User: What is the target?

Expert: It is a helix-turn-helix transcriptional regulator from Gaiella sp., possibly just one domain of it. The site combines two helical stretches, one rich in greasy side chains and one more polar, with nearby loop residues.

User: The binder is a nanobody, and both chains are numbered sequentially.

Target: MTSLLAEILEGEPLTERETEILEGVAEGETAVQTGRRLYLSSETVKGYRKRVIAKLGARNAPHAVAVAIRRGLLPLSPSGMHRPIPVQIRAHAGRAERSR

Starting nanobody: QVQLVETGGGSVQAGDSLTLSCAASERIDNIDIMGWYRQVPGKEREPVAALNVSSGRTNYADSVEGRFTISRDNAKNTMYLRMSSLKPEDTAVYYCAALILGGDGIDPLYWGQGTQVTVSS

The predicted pose of the binder on its target:
């Protein structure tokens, strides 16, 4: 059983930043890759992942993706259809903050 | 940094009620989760009650559910634990705790110094 503090986070809505973090997990990004895309350190990404896992009542990051899709918090659309995978070869993508 | 100070501990008889207070140096609206833990000498600190500040949701350990109530007074920056129907097994040092969900993904957990509750049969 999770601690009472972790358990009481379950059911809280994801923020926009937390959703962006979870999208990275869904796309198969490492914490480093998500950090590059969102302008965050990999340690910050890992911290957000732990929080998202708690909010969704999931056991781990892949389970959190499954839960989120089931609840309609992430789209079920095929990955990569409209987005290139953000890897280290994306040299001039620039810094873009996501709207909201 | 959040500083937490517990008060209201003491010695009571089984069946009595006691209310603990936790004064916070930060506005409670700036804290995401508040809670109470307790520790019996020689054992690990265990959770007792938690409060999600924004939602108002509460959660309790099975051993205290129905007897203890966590609440808050934002004007006084104070959280409370109302303990009724106290039992000798509730004897412990009670700690107030605060969790802040950081914008950098770091979620610091702050603790008070603890207050002793002793329940005699």
């Amino acid at each position: 059983m999770t601690s009472l503090l972790a358990e009481i986070l379950e059911g809280e809505p994801l923020t926009e930043r937390e959703t962006e973090i979870l999208e990275g997990v869904a796309e198969g990004e490492t914490a480093v890759q998500t950090g590059r895309r969102l302008y965050l350190s990999s340690e910050t990404v890992k911290g957000y992942r732990k929080r998202v896992i708690a909010k969704l009542g999931a056991r781990n990051a892949p389970h959190a993706v499954a839960v989120a899709i089931r609840r309609g918090l992430l789209p079920l659309s095929p990955s990569g259809m409209h987005r290139p995978i953000p890897v280290q070869i994306r040299a001039h993508a620039g810094r873009a903050e996501r709207s909201r | 940094q959040v500083q937490l100070v517990e008060t209201g501990g003491g010695s009571v008889q089984a069946g009595d009620s006691l209310t603990l207070s936790c004064a916070a140096s930060e506005r409670i609206d700036n804290i995401d989760i508040m809670g109470w833990y307790r520790q019996v000498p020689g054992k690990e600190r265990e959770p007792v009650a938690a409060l999600n500040v924004s939602s108002g949701r509460t959660n309790y350990a099975d051993s205290v559910e129905g007897r203890f109530t966590i609440s808050r007074d934002n004007a006084k920056n104070t959280m409370y634990l109302r303990m009724s129907s106290l039992k000798p097994e509730d004897t412990a040092v009670y700690y107030c705790a605060a969790l802040i969900l950081g914008g950098d993904g770091i979620d610091p957990l702050y603790w008070g110094q603890g207050t002793q509750v002793t329940v005699s049969s």

How should I read the results?

Expert: All structures and binding effects here are computed, and none is measured. Each variant is compared with the template, the best design so far. Replacements are always in the nanobody.

User: L51 in CDR2 grazes the target's I8. What does L51P do?

Expert: It is predicted to diminish binding, and no reliable pose emerges. Proline lacks a backbone NH and may distort the strand leading into CDR2.

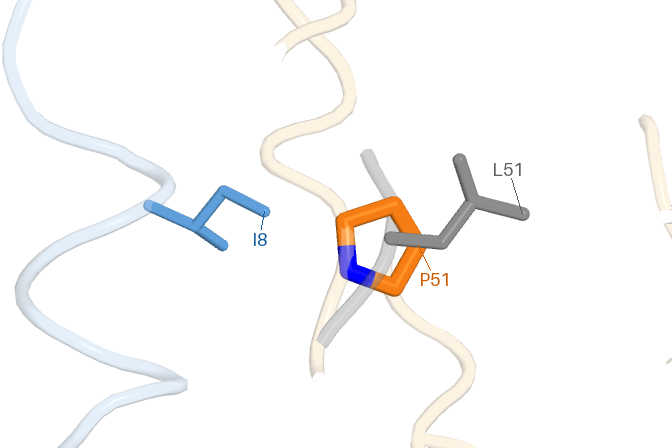
L51P near the target's I8, overlaid on the template's pose, with the old side chain gray, the new one orange and target residues blue. Here and below, any dashes link polar atoms that lie close in one sampled model; the text counts only contacts that most of the models share.

User: What about L51Y, S55N and D104S? S55 hydrogen-bonds to the target's E12, and D104 in CDR3 has a backbone hydrogen bond with the target's T44.

Expert: Predicted binding is about unchanged, so the template stays. Y51 still only brushes I8. Both hydrogen bonds disappear, as does a salt bridge from the binder's R57 to E12, but new bonds from the binder's S54 to E12 and N52 to I8's backbone may compensate.

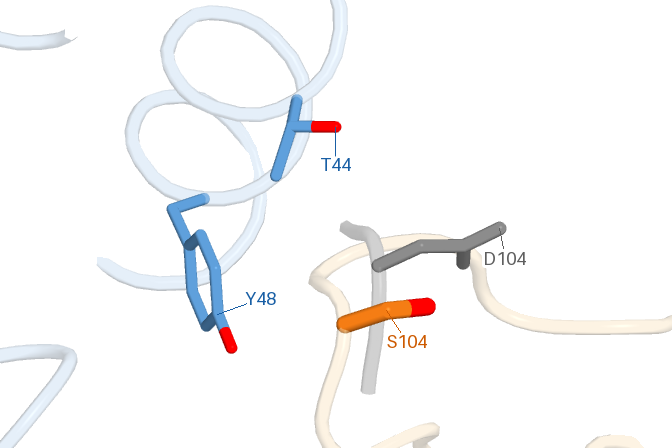
D104S beside the target's T44 and Y48.

User: D107 in CDR3 forms a salt bridge with the target's R51. How does D107Q fare?

Expert: It is expected to hurt, leaving the pose uncertain. Neutral glutamine cannot form that bridge, and its extra length may also matter.

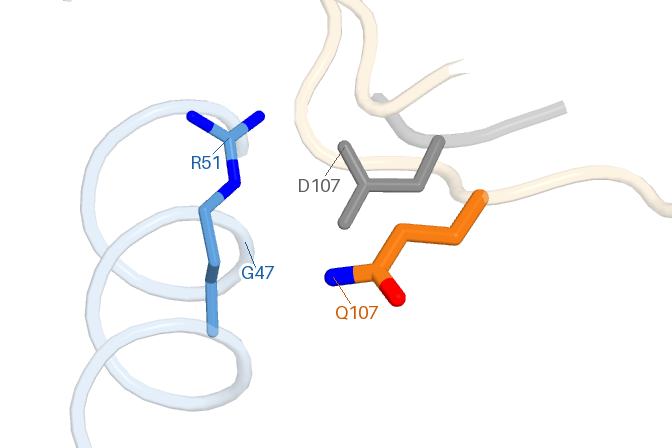
D107Q near the target's G47 and R51, overlaid on the template's pose.

User: And D107E with S55T, at those same contacts with R51 and E12?

Expert: The pair is predicted to diminish binding, with no dependable pose. Charge and hydroxyl both survive, so shape may matter, though either replacement could be responsible.

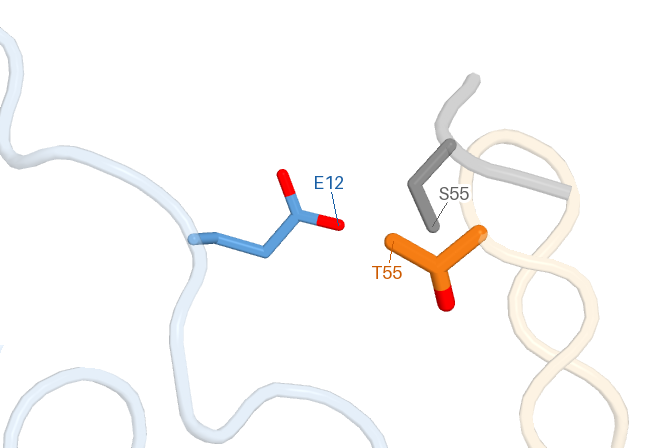
S55T beside the target's E12.

User: N52 in CDR2 rests against the target's I8 and hydrogen-bonds to E12, while L101 in CDR3 lies against the target's L9 and R51. What happens with N52L and L101G?

Expert: Together they are predicted to boost binding greatly, and this becomes the template. The pose shifts, with L52 nestling against I8 and E12 and G101 just brushing R51. The binder's D32 gains a salt bridge to R51, its N59 bonds to the target's L4 backbone, and its G105 backbone bonds to R51. Backbone bonds from binder positions 102–104 are lost. Leucine plausibly suits the greasy I8 while glycine lets CDR3 resettle, but their contributions cannot be separated.

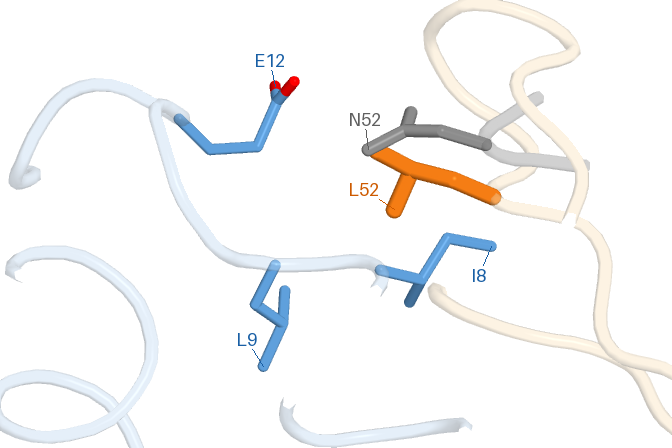
N52L with the target's I8, L9 and E12.

User: In CDR3, G102 skims the target's G47, Y48 and R51, and I106 leans on its K50 and R51. What of G102Y with I106Y?

Expert: Expect them to hurt badly. The model finds no convincing pose, perhaps because the rings crowd the loop against the helix.

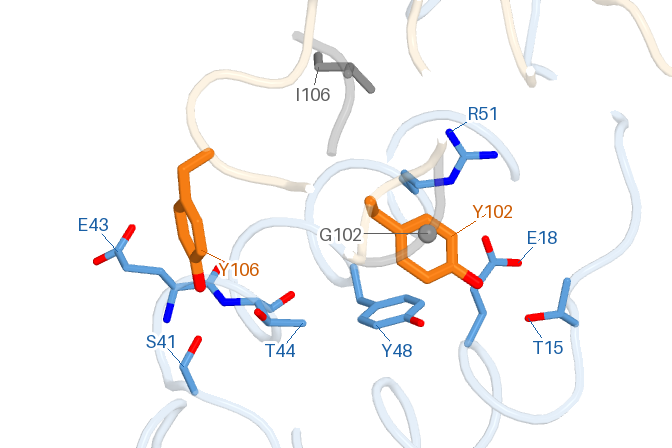
I106Y and G102Y near the target's T44, Y48 and R51, overlaid on the template's pose.

User: How about I33V and G105S? I33 in CDR1 contacts the target's I8 and L9, and G105 has that backbone bond to R51.

Expert: This variant is predicted to diminish binding. V33 meets the target's L5 and I8 but leaves L9, and S105 loses the bond. The binder's D104 gains contact with T44, while N59 loses its hydrogen bonds to the target's L4 and E7. Those lost bonds may explain the decline.

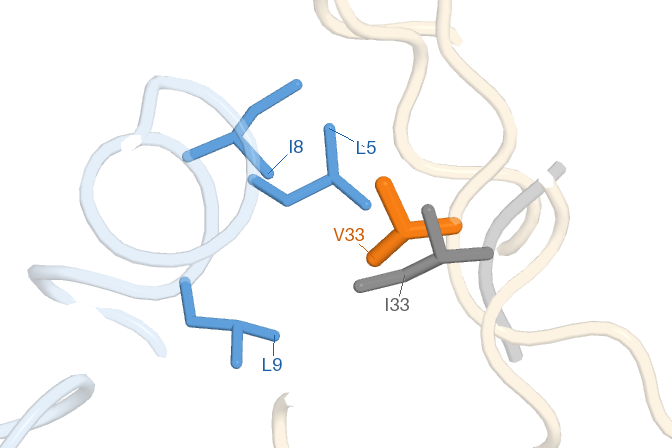
I33V among the target's L5, I8 and L9.

User: L52 sits against the target's I8 and E12, S54 grazes E12, and P108 in CDR3 rests on the target's L5. What do L52I, S54D and P108Y do?

Expert: A large drop in binding is predicted, without a trustworthy pose. Aspartate may repel E12, though the altered branching at 52 or the bulk at 108 could also contribute.

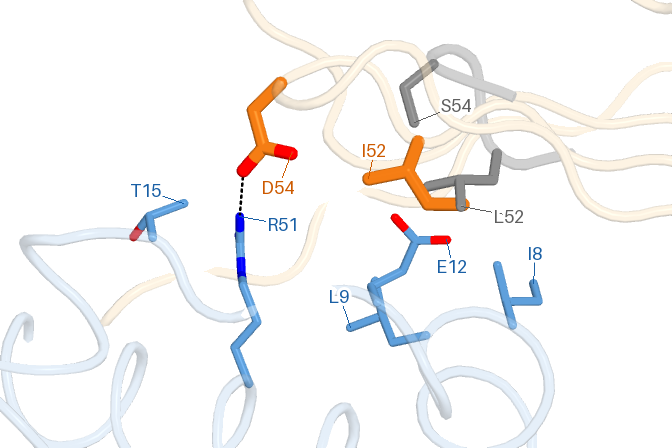
L52I and S54D near the target's I8, L9 and E12.

User: And L52V alone, at that contact with I8 and E12?

Expert: It is expected to hurt. Valine still reaches both, and the binder's L99 gains contact with R51, but N59 loses its bond to L4's backbone. The shorter side chain may seat CDR2 less well.

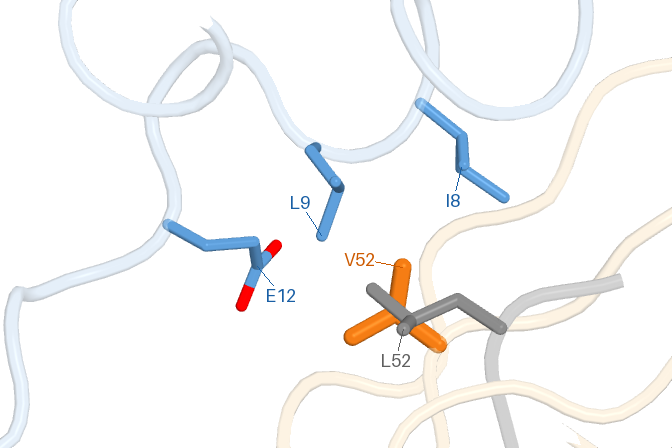
L52V with the target's I8, L9 and E12.

User: D32 pairs with the target's R51, which G101 brushes. R57 lies along the target's I8, bonds to the I8 and E10 backbones and pairs with E12. What about D32H, R57G and G101W?

Expert: They are predicted to diminish binding sharply, and no pose is reliable. Removing both charged partners while adding a large ring offers several possible causes.

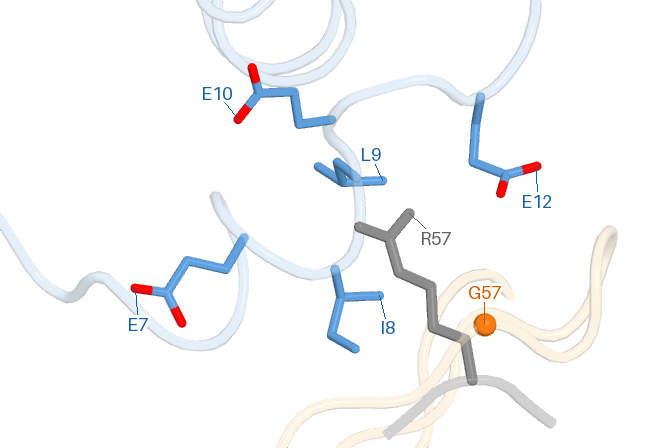
R57G beside the target's E7, I8, E10 and E12.

User: What if L52, against I8 and E12, is replaced through L52Y?

Expert: That is expected to hurt severely, with no credible pose. Given the valine result, this spot seems to favor leucine's intermediate size.

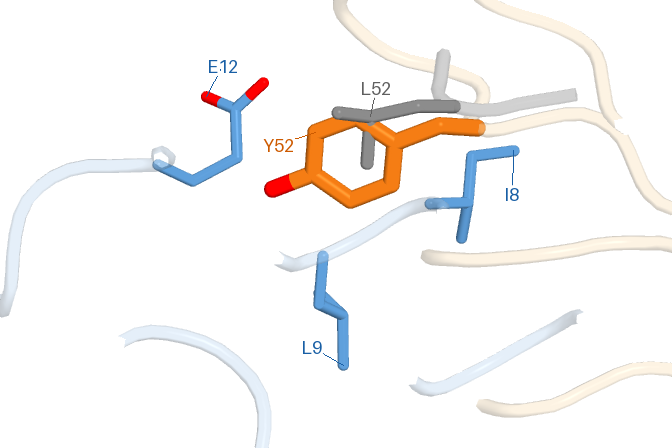
L52Y with the target's I8, L9 and E12.

User: T58 in CDR2 grazes the target's I8, and G103 skims its E43, T44, G47 and Y48. How do T58P and G103A fare?

Expert: The prediction is that they diminish binding. Both still touch the target only lightly, but the binder's R57 loses its side-on contact with I8, and I106 leaves K50 and R51. Either replacement might nudge its loop out of place.

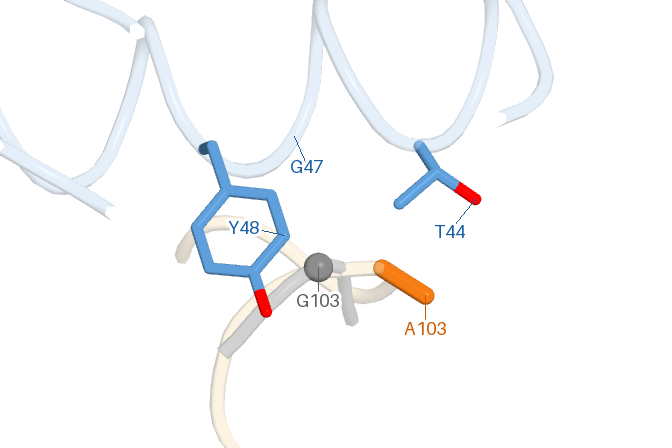
G103A near the target's T44, G47 and Y48.

User: I106 leans on the target's K50 and R51. What does I106L do?

Expert: It is predicted to boost binding and is carried forward. L106 contacts the target's T2 and A6 instead. The binder's R57 gains a bond to E7's backbone but loses its E12 salt bridge, and P108 leaves L5. Leucine's shape may fit better beside these small residues.

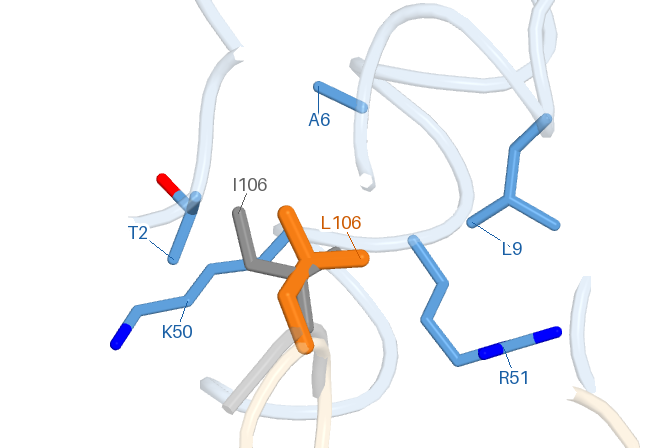
I106L with the target's T2, A6, K50 and R51.

User: What about M34L, T58R and D104E? T58 brushes the target's I8, while M34 in CDR1 and D104 make no lasting contact.

Expert: They are expected to help, and all join the template. R58 still only grazes I8, and the other two remain without steady partners. The binder's L99 gains contact with L5, while G105 loses its bond to R51. These contacts do not clearly explain the gain.

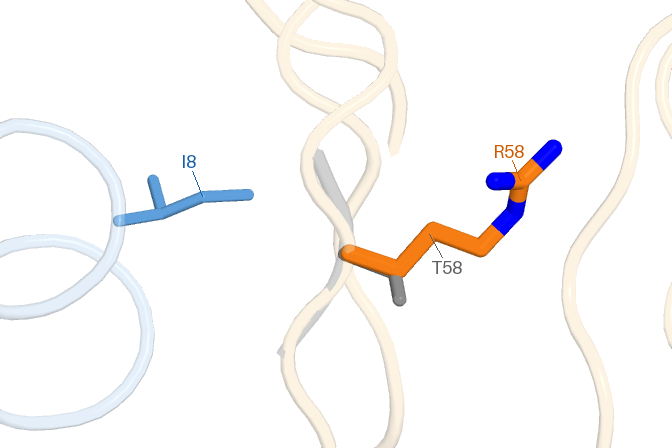
T58R near the target's I8, with the earlier binder overlaid on the new pose.

User: G101 lightly touches the target's Y48 and R51, and G103 still skims E43, T44, G47 and Y48. What of G101W with G103M?

Expert: They are predicted to diminish binding substantially. No pose is dependable, possibly because the loop runs too close to the helix for such bulk.

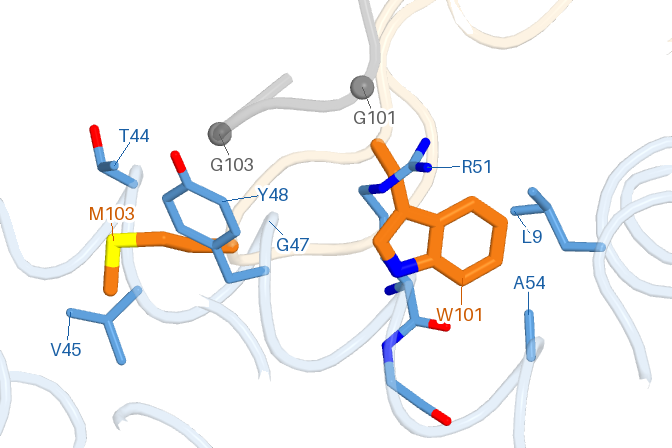
G101W and G103M near the target's T44, Y48 and R51, overlaid on the template's pose.

User: And G103F alone, on that same surface?

Expert: It is expected to hurt considerably. The ring settles against the target's Y48 and G105 regains its bond to R51, but L99 leaves L5. Glycine's small size or backbone freedom may be worth more than the added contact.

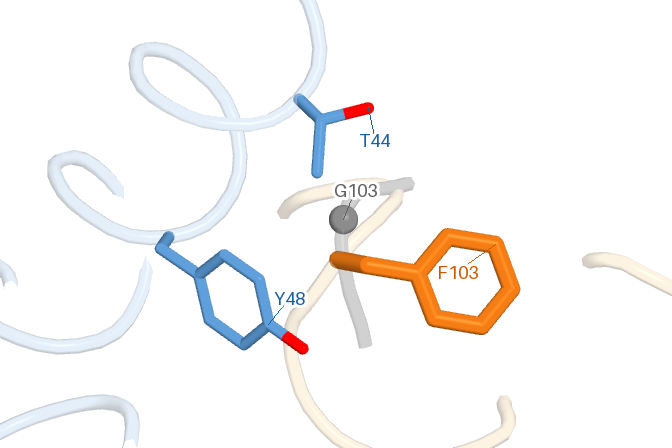
G103F beside the target's T44 and Y48.

User: What about L52V, R57H and G103D? L52 contacts the target's I8 and E12, R57 lies along I8 and bonds to the I8 and E10 backbones, and G103 skims the helix around T44.

Expert: Binding is predicted to fall steeply, with no convincing pose. L52V was already unfavorable, histidine lacks arginine's reach, and aspartate might repel the target's E43.

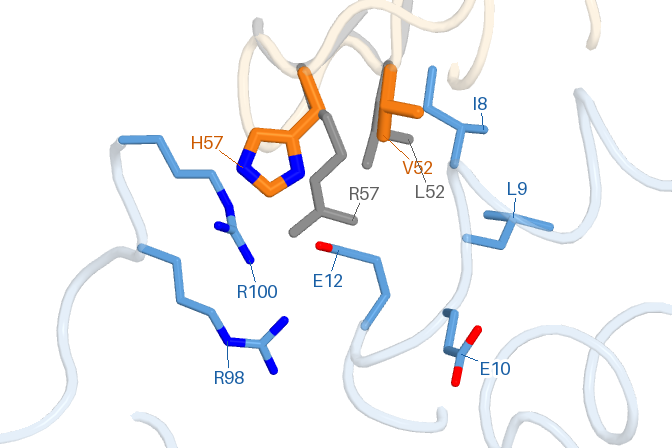
R57H and L52V near the target's I8, E10 and E12, overlaid on the template's pose.

User: R58 grazes the target's I8, G102 its Y48 and R51, and G103 the same helix. How do R58Q, G102D and G103A fare?

Expert: They are expected to hurt greatly. Q58 and D102 keep only those light contacts, A103 rests against Y48, and G105 regains its bond to R51. The contacts do not explain the loss, though replacing adjacent glycines may strain the loop.

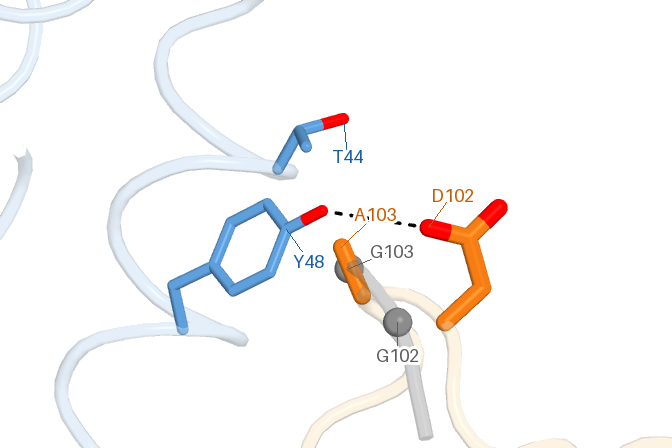
G103A and G102D near the target's T44 and Y48.

User: Which design is best overall?

Expert: The one carrying M34L, N52L, T58R, L101G, D104E and I106L. It is predicted to bind far better than the start, with a confidently modelled interface.

Final nanobody: QVQLVETGGGSVQAGDSLTLSCAASERIDNIDILGWYRQVPGKEREPVAALLVSSGRRNYADSVEGRFTISRDNAKNTMYLRMSSLKPEDTAVYYCAALIGGGEGLDPLYWGQGTQVTVSS

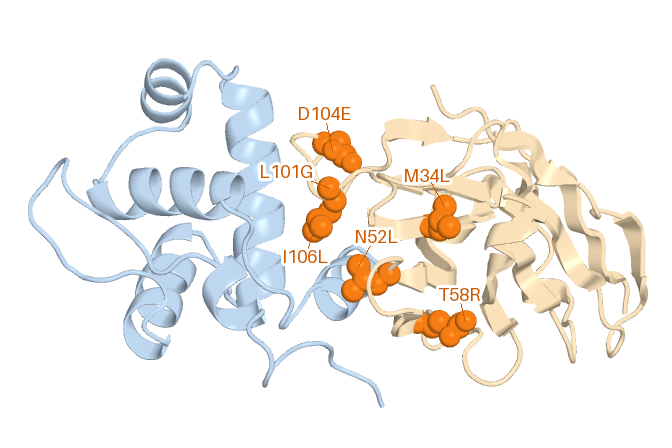
The final complex, with the target pale blue, the binder pale orange and side chains that differ from the start as orange spheres.

User: So what does this target want from a binder?

Expert: The predictions favor medium-sized greasy side chains against its first helix. The binder's I33 covers I8 and L9, L52 meets I8 and E12, L99 meets L5, L106 meets A6, and framework P47 meets M1 and L4.

Polar partners surround that patch. The binder's acidic D32 pairs with R51, its long R57 reaches the I8 and E10 backbones, and its N59 hydrogen-bonds to E7 and the L4 backbone.

The predictions also favor glycines at binder positions 101–103, facing the helix around Y48, although only 103 is varied alone. They argue against bulk there, proline at 51, and valine or tyrosine in place of L52.